Designing a minibinder against a DUF86 domain-containing protein

The surface that this binder covers on its target, a DUF86 domain-containing protein, is mostly helical. Methionine, isoleucine, leucine and valine side chains form a nonpolar patch, bordered by lysines, acidic residues and a loop whose backbone is available for hydrogen bonds. The binder is a helical miniprotein of 72 residues. All structures and effects described here come from a model that predicts and rates the interface, not from measurement.

Target sequence: MSERGGIEILRDIIESCDRILLFCDGLDYEGFIYDIKTQDAVLRNFEIIGEAVKSISETLKMKYPSIKWKQIAGMRDILIHHYFGVNWDMIWEIIHEDIPDLKEQINGIISDEYPAQDS

Starting binder sequence: GILEELKRSLSGPIRPMKVFIVYQILKGAETEAELRRRFEEALGYFEEDDHARLRRAFPKVLPVWRREQAAR

Co-folded model of the target and the binder:
């Protein structure tokens, strides 16, 4: 597996986390719960995150066992299979608590694995 | 209900997502056999080191689910 692919996968996760947060910026709970377009955009980015996690090498995942890789990927499966039954109150909580934590964890990997900038 | 019990019983990193996954899988079960089967399915979405905690939570969820079914 290409080393260049590894960092780009991680950056894709960060970008999708940032998009979720951006789309919800300025919304309150009630604004989110009645905004189907924003809900769909958020779901699309959870799908991207889940697919990206599936593409991360098992070697890298084994180096960072504190990250809940299967759980993050599983989120995508739940959202796809249960779209019309999704509890959006819980998604709102995930956006505000879990997405920032995930982003911080992935940035930590990037910093550890790719610390040097070209001089 | 079972959502509140899951929130009380589950812990660890990205806990809101953990609660969401388990709840979405378990909700709508109409029999105890179905609920138990769905719980085993839910384990597949978690790392092995989460399984013991999830298995400890399930006995706390079950009586709550039974009470909700009886109220119906």
């Amino acid at each position: 597996m290409s080393e260049r692919g590894g960092i780009e996968i991680l950056r894709d996760i960060i970008e999708s986390c940032d998009r979720i947060l951006l789309f919800c910026d300025g919304l309150d709970y009630e604004g989110f719960i009645y905004d189907i377009k924003t809900q769909d955009a958020v779901l699309r980015n959870f799908e991207i995150i889940g697919e990206a996690v599936k593409s991360i090498s098992e070697t890298l995942k084994m180096k960072y066992p504190s990250i809940k890789w299967k759980q993050i990927a599983g989120m995508r499966d739940i959202l796809i299979h249960h779209y019309f039954g999704v509890n959006w109150d819980m998604i709102w909580e995930i956006i505000h608590e879990d997405i920032p934590d995930l982003k911080e964890q992935i940035n930590g990997i990037i910093s550890d694995e790719y610390p040097a900038q070209d001089s | 209900g079972i959502l509140e019990e899951l929130k009380r019983s589950l812990s660890g990193p990205i806990r809101p997502m953990k609660v969401f996954i388990v709840y979405q899988i378990l909700k709508g079960a109409e029999t105890e056999a179905e609920l138990r089967r769905r719980f085993e399915e839910a384990l597949g979405y978690f790392e092995e080191d989460d399984h013991a905690r999830l298995r400890r939570a399930f006995p706390k969820v079950l009586p709550v689910w039974r009470r909700e079914q009886a109220a119906r």

In the starting complex, the binder's second helix lies across the nonpolar patch, which includes target Met75, Ile78, Met90 and Ile94. The loop before that helix meets target Lys68, Gln71, Ile72 and Asp98. The stretch from the end of the binder's third helix into its fourth also reaches target Lys68 and Gln71, along with their neighbors. Each variant makes one change to the template, meaning the best design so far, and is compared with it.

1. Glutamate in place of Pro59 is neither favored nor disfavored by the calculation. This position lies in the binder's fourth helix, and neither residue keeps up a contact with the target. Elsewhere, binder Lys7 gains a salt bridge to target Glu93. Glutamate generally suits a helix better than proline does, but no benefit shows here, and the starting design remains the template.

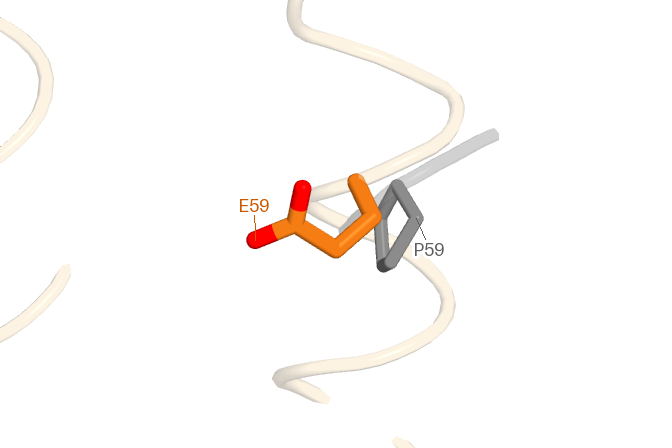
Glutamate in place of binder Pro59, with the old side chain gray and the new one orange; target residues, blue in close-ups, are too distant to appear here. The close-ups each come from a single predicted structure, whose polar contacts are dashed; the discussion ignores those that don't recur across predictions.

2. With valine in place of Tyr45, in the third helix, the calculation shows no preference. The tyrosine rests against target Gly74, Asp77 and Ile78 and shares a backbone-to-backbone hydrogen bond with target Gln71. The smaller valine keeps only the Gly74 contact, while the backbone of binder Gly44 gains a hydrogen bond to target Lys70. That bond may offset the losses, or the tyrosine's contacts may simply be worth little. Tyr45 stays.

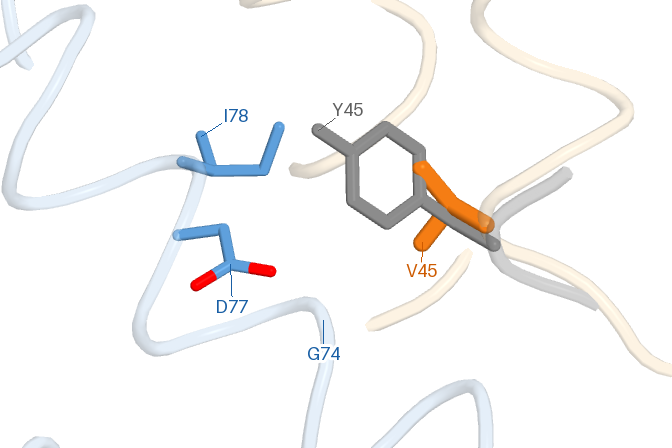
Valine in place of binder Tyr45, beside target Gly74, Asp77 and Ile78.

3. Glutamine in place of Arg53 is favored by the calculation. The change removes a positive charge from the binder's fourth helix while keeping a polar side chain. Neither residue has a lasting contact with the target, so the contacts do not explain the gain. This variant becomes the template, and Gln53 is carried forward.

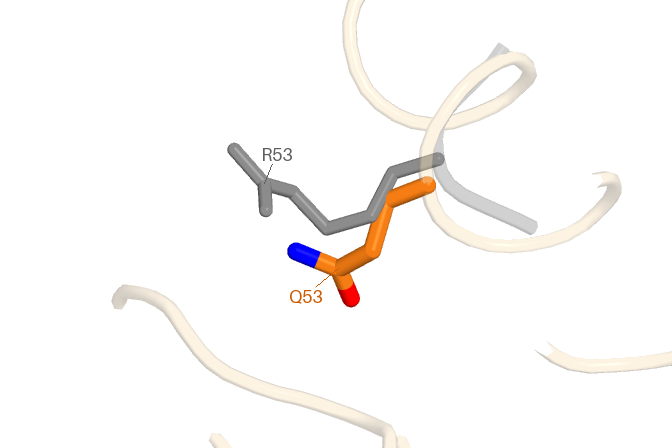
Glutamine in place of binder Arg53, with no target residue near enough to draw.

4. Tryptophan in place of Phe46 is strongly disfavored by the calculation. From the loop after the third helix, either ring lies against target Gln71, but other contacts shift. Binder Ile14 loses its backbone hydrogen bond to Gln71 and its contact with target Ile72, and binder Met17 parts from Gln71. Binder Lys18 also comes close to the like charge of target Lys68. The larger ring probably unsettles the arrangement around Gln71, and a new contact between binder Lys27 and target Gly85 does not make up for it. The template keeps Phe46.

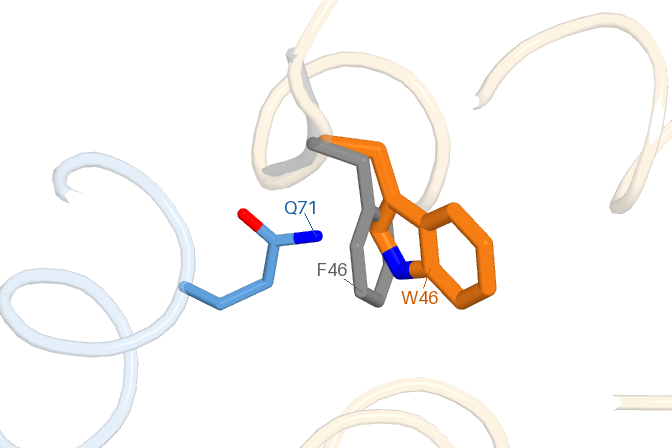
Tryptophan in place of binder Phe46, next to target Gln71.

5. Alanine in place of Ile25 makes little difference to the calculation. The isoleucine, on the second helix, sits against target Ile78, which alanine only just reaches. Binder Phe20, Ile21, Gln24 and Tyr45 also touch Ile78, so its nonpolar surface may be adequately covered even with a short side chain here. The change is not kept.

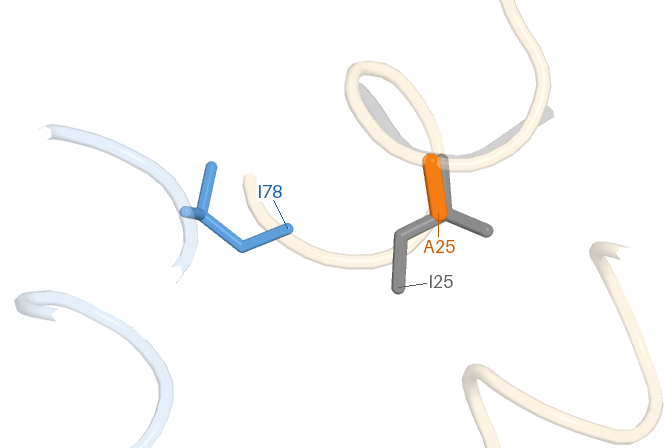
Alanine in place of binder Ile25, next to target Ile78.

6. The calculation disfavors serine in place of Phe46. Where the ring leans on target Gln71, the small polar serine merely grazes that residue and target Lys70. Binder Lys18 gains a contact with Gln71, but the losses seen with tryptophan recur: binder Ile14 gives up its hydrogen bond to Gln71 and its contact with target Ile72, and binder Met17 leaves Gln71. Because such different side chains share these losses, the cost plausibly comes from disturbing the other binder residues. Phe46 remains.

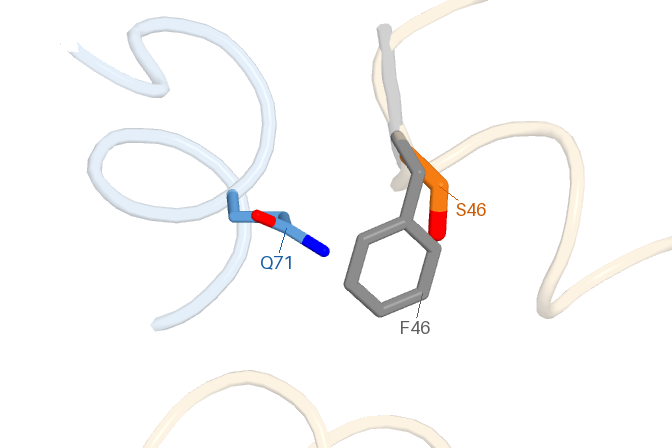
Serine in place of binder Phe46, shown with target Gln71.

7. Histidine in place of Tyr23 comes out level with the template. In the template, this second-helix tyrosine lies against target Met90, whereas histidine finds no consistent partner. Binder Leu3, Val19 and Phe20 also meet Met90, which may be why the tyrosine's contact can be spared. The template is unchanged.

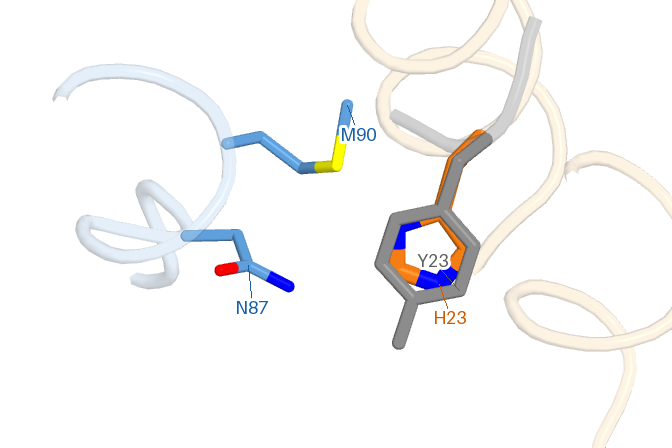
Histidine in place of binder Tyr23, near target Asn87 and Met90.

8. For glutamate in place of Tyr23, the calculation is again indifferent. The contact with target Met90 gives way to a glancing one with target Asn87, and binder Phe20 now touches Asn87 too. Tolerance of both a smaller ring and an acid suggests that position 23 lies at the rim of the interface, where water can reach a polar group. Tyr23 is retained.

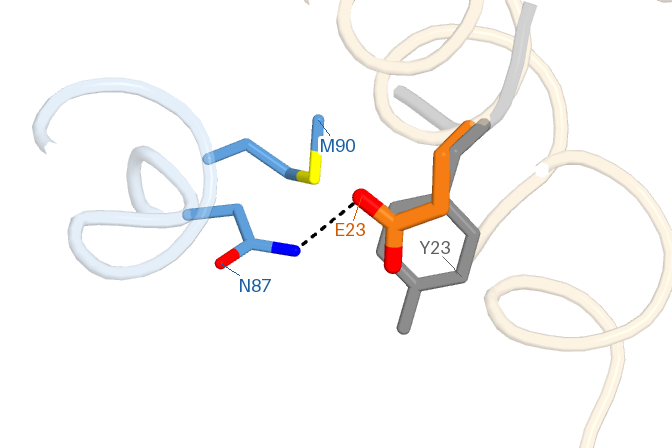
Glutamate in place of binder Tyr23, near target Asn87 and Met90.

9. Threonine in place of Lys7, in the first helix, is neither favored nor disfavored. In the current template the lysine forms a salt bridge with target Glu93, and the short, uncharged threonine has no regular contact at all. Surface salt bridges often contribute little, because water solvates the separate charges well, and that may be the case here. Lys7 stays.

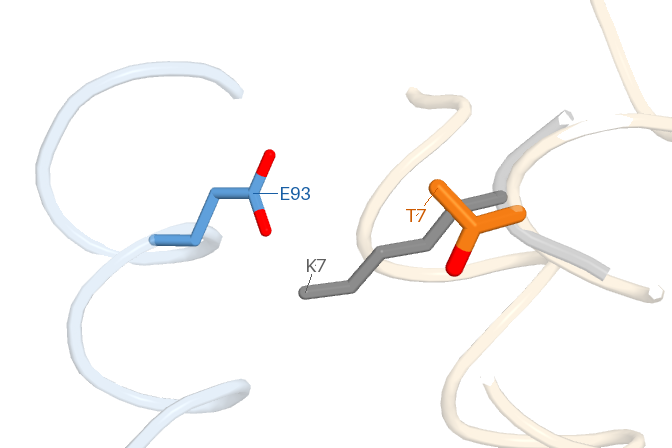
Threonine in place of binder Lys7, shown with target Glu93.

10. Histidine in place of Phe20 is disfavored by the calculation. From the second helix, phenylalanine reaches into the nonpolar patch among target Met75, Ile78, Leu79, Val86, Met90, Ile91 and Ile94. Histidine retains only Met75, Met90 and Ile94, and binder Gln24 loses its hydrogen bond to the backbone of target Asn87. The likely reason is that a smaller, more polar ring fills this space less well, and its nitrogens give up water without finding good partners among nonpolar side chains. The template keeps Phe20.

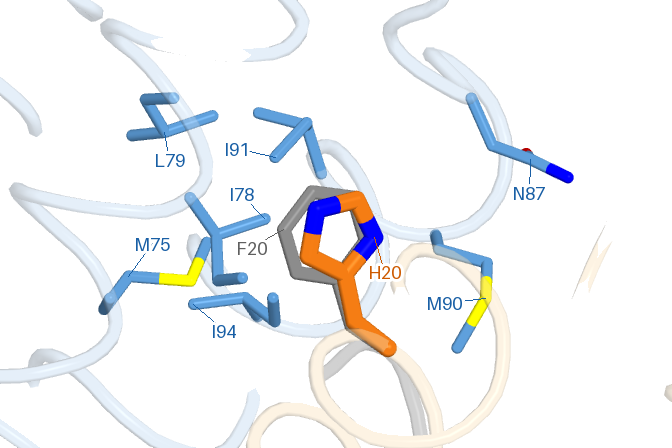
Histidine in place of binder Phe20, among target Met75, Ile78, Leu79, Asn87, Met90, Ile91 and Ile94.

11. Putting aspartate in place of Gly44 leaves the prediction about where it was. Both residues, near the end of the third helix, only brush target Lys70. An acid near a lysine might be expected to form a salt bridge, but none appears in the model, and Gly44 is kept.

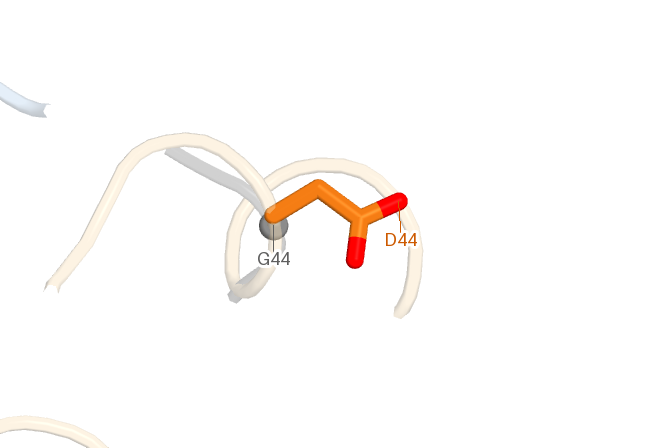
Aspartate in place of binder Gly44, with no target residue close enough to be shown.

12. The calculation favors leucine in place of Ile14, in the loop before the second helix. Leucine preserves the backbone hydrogen bond to target Gln71 and the packing against target Ile72 and Asp98, while dropping isoleucine's packing against target Lys68 and Gln71. With no new partner, the contacts alone do not account for the gain. Leucine is similarly nonpolar but branches farther from the backbone, which may let the loop sit more comfortably. Leu14 joins Gln53 in the template.

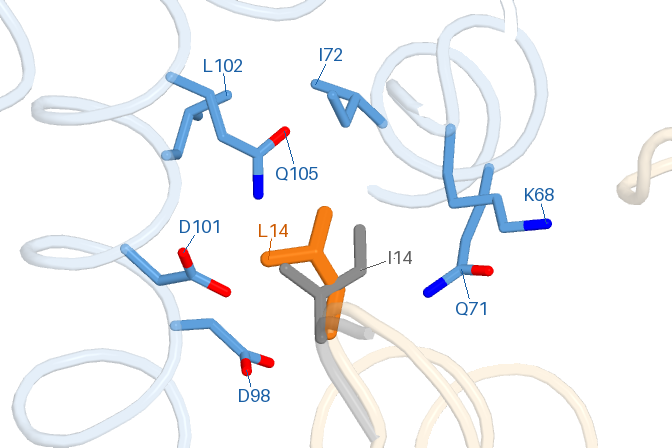
Leucine in place of binder Ile14, surrounded by target Lys68, Gln71, Ile72, Asp98, Asp101, Leu102 and Gln105.

13. Histidine in place of Gln24 is neutral in the calculation. The glutamine, on the second helix, touches target Ile78 and hydrogen-bonds to the backbone of target Gly85 and Asn87. Histidine loses the Gly85 bond, keeps the other interactions and adds packing against Asn87. Its ring can also donate or accept a hydrogen bond, so it appears to do much the same job at this target loop. Gln24 stays.

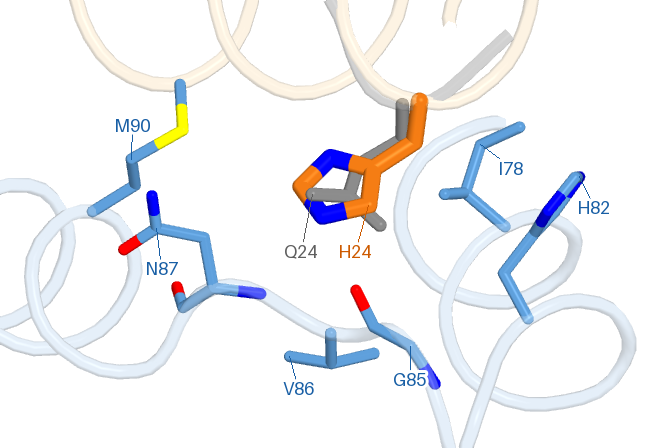
Histidine in place of binder Gln24, with target Ile78, His82, Gly85, Val86, Asn87 and Met90.

14. Alanine in place of Phe46 is neither favored nor disfavored by the calculation. The ring's contact with target Gln71 disappears, leaving a faint touch on target Lys70. Binder Leu14 gains a contact with target Lys68, and binder Lys18 settles against Gln71 while nearing the positive charge of Lys68. Unlike tryptophan and serine, alanine costs binder positions 14 and 17 none of their contacts, which suggests that those matter more than the ring itself. The template now carries Leu14, however, so the tolerance could reflect either alanine or the altered background. Phe46 is retained.

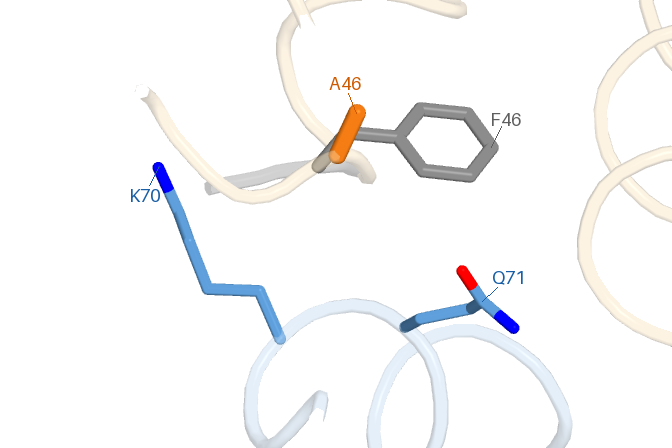
Alanine in place of binder Phe46, beside target Lys70 and Gln71.

15. With glutamate in place of Gly44, the variant is on a par with the template. Although longer than aspartate, glutamate still only skims target Lys70, as glycine does. Neither acid turns this proximity into a salt bridge, and the change is dropped.

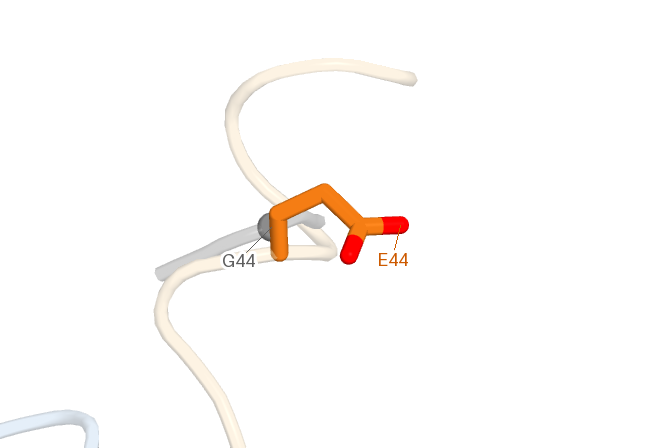
Glutamate in place of binder Gly44, with no target residue within drawing range.

16. The calculation has no clear preference for or against leucine in place of Pro16. At the start of the second helix, proline touches target Glu93, Ile94, Glu97 and Asp98. Leucine touches target Met90, Glu93 and Glu97, and its backbone, which has the amide hydrogen that proline lacks, hydrogen-bonds to Asp98. Binder Lys7 reaches Met90 and binder Leu14 reaches target Leu102, but binder Met17 loses target Ile72 and Met75. The gains and losses seem to cancel, and Pro16 stays.

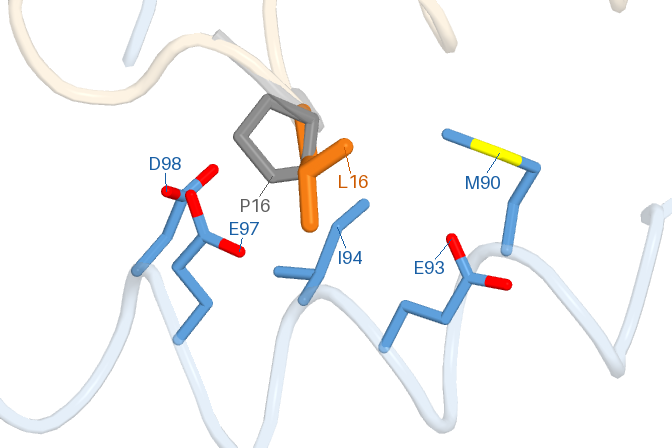
Leucine in place of binder Pro16, facing target Met90, Glu93, Ile94, Glu97 and Asp98.

17. Glutamate in place of Leu14 is disfavored by the calculation. The backbone hydrogen bond to target Gln71 survives, as does the contact with target Asp98, but the packing against target Ile72 is lost. The change thus trades a nonpolar contact for a negative charge near target Asp98 and Asp101, and either could contribute to the penalty. Taken with the isoleucine result, this points to a site that prefers a nonpolar side chain and is sensitive to its shape. Leu14 remains.

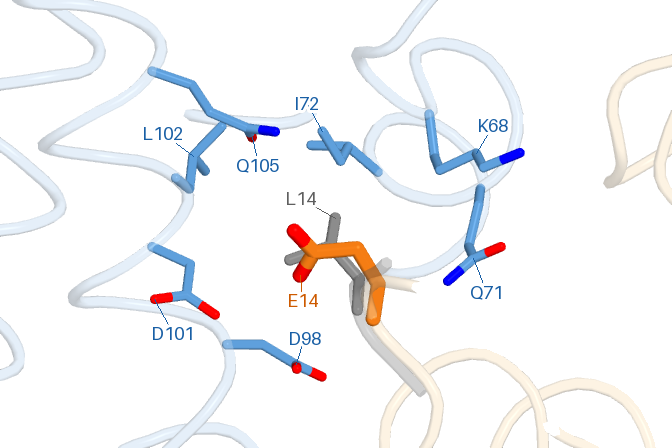
Glutamate in place of binder Leu14, surrounded by target Lys68, Gln71, Ile72, Asp98, Asp101, Leu102 and Gln105.

18. Aspartate in place of Glu47 has no appreciable computed effect. From the loop after the third helix, glutamate hydrogen-bonds to the backbone of target Trp69 and Lys70 and lies along Lys70. The shorter aspartate makes only marginal contact with target Lys68 and Lys70. The lost bonds apparently add little, perhaps because water can replace them. The template keeps Glu47.

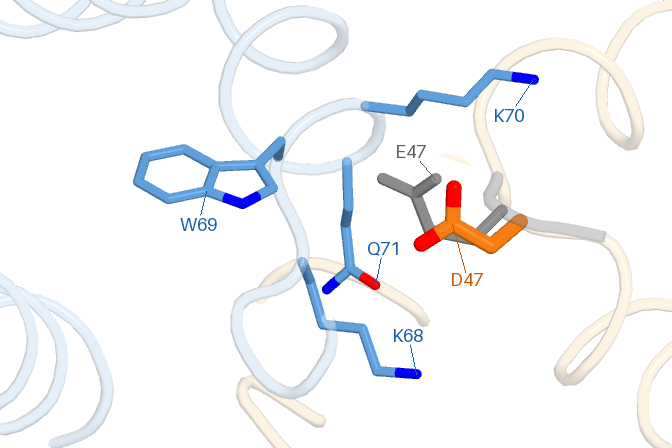
Aspartate in place of binder Glu47, near target Lys68, Trp69, Lys70 and Gln71.

19. Glutamate in place of Asp49, in the fourth helix, is neither favored nor disfavored. Both acids form a salt bridge with target Lys68, whose flexible side chain can presumably adapt to either length. Binder Lys27 also gains packing against target Gly85, without evident benefit. Asp49 stays.

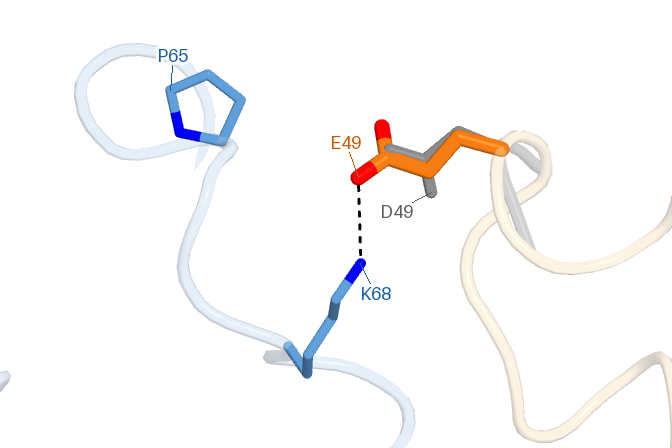
Glutamate in place of binder Asp49, beside target Pro65 and Lys68.

The best design overall is variant 12, with glutamine in place of Arg53 and leucine in place of Ile14. The calculation strongly favors it over the starting design, and its interface is predicted with confidence.

Final binder sequence: GILEELKRSLSGPLRPMKVFIVYQILKGAETEAELRRRFEEALGYFEEDDHAQLRRAFPKVLPVWRREQAAR

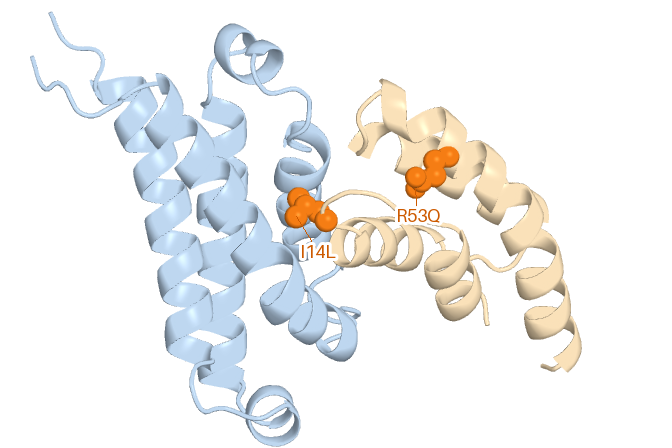
The whole final complex, with the target pale blue, the binder pale orange, and the changed binder side chains Leu14 and Gln53 as orange spheres.

Against this target, the predictions favor well-fitted nonpolar side chains at binder positions 20 and 14. Phenylalanine is preferred to histidine at 20, in the patch around target Met75, Ile78 and Ile94. At 14, beside target Ile72 and Asp98, leucine is preferred to both isoleucine and glutamate. Binder Met17 also contacts this surface broadly, though no variant tests it directly. Away from the interface, glutamine is favored over arginine at binder position 53 for reasons the contacts leave open.

The predictions also favor leaving the arrangement around target Gln71 intact, including its hydrogen bond with the backbone of binder residue 14. Phenylalanine at binder position 46 does so, as does alanine alongside Leu14. Binder position 24 accepts glutamine or histidine, position 49 accepts either acid, and the single changes tried at 7, 16, 23, 25, 44, 45, 47 and 59 are tolerated without gain. What the predictions advise avoiding in the binder is a polar ring at 20, an acid at 14, and tryptophan or serine at 46.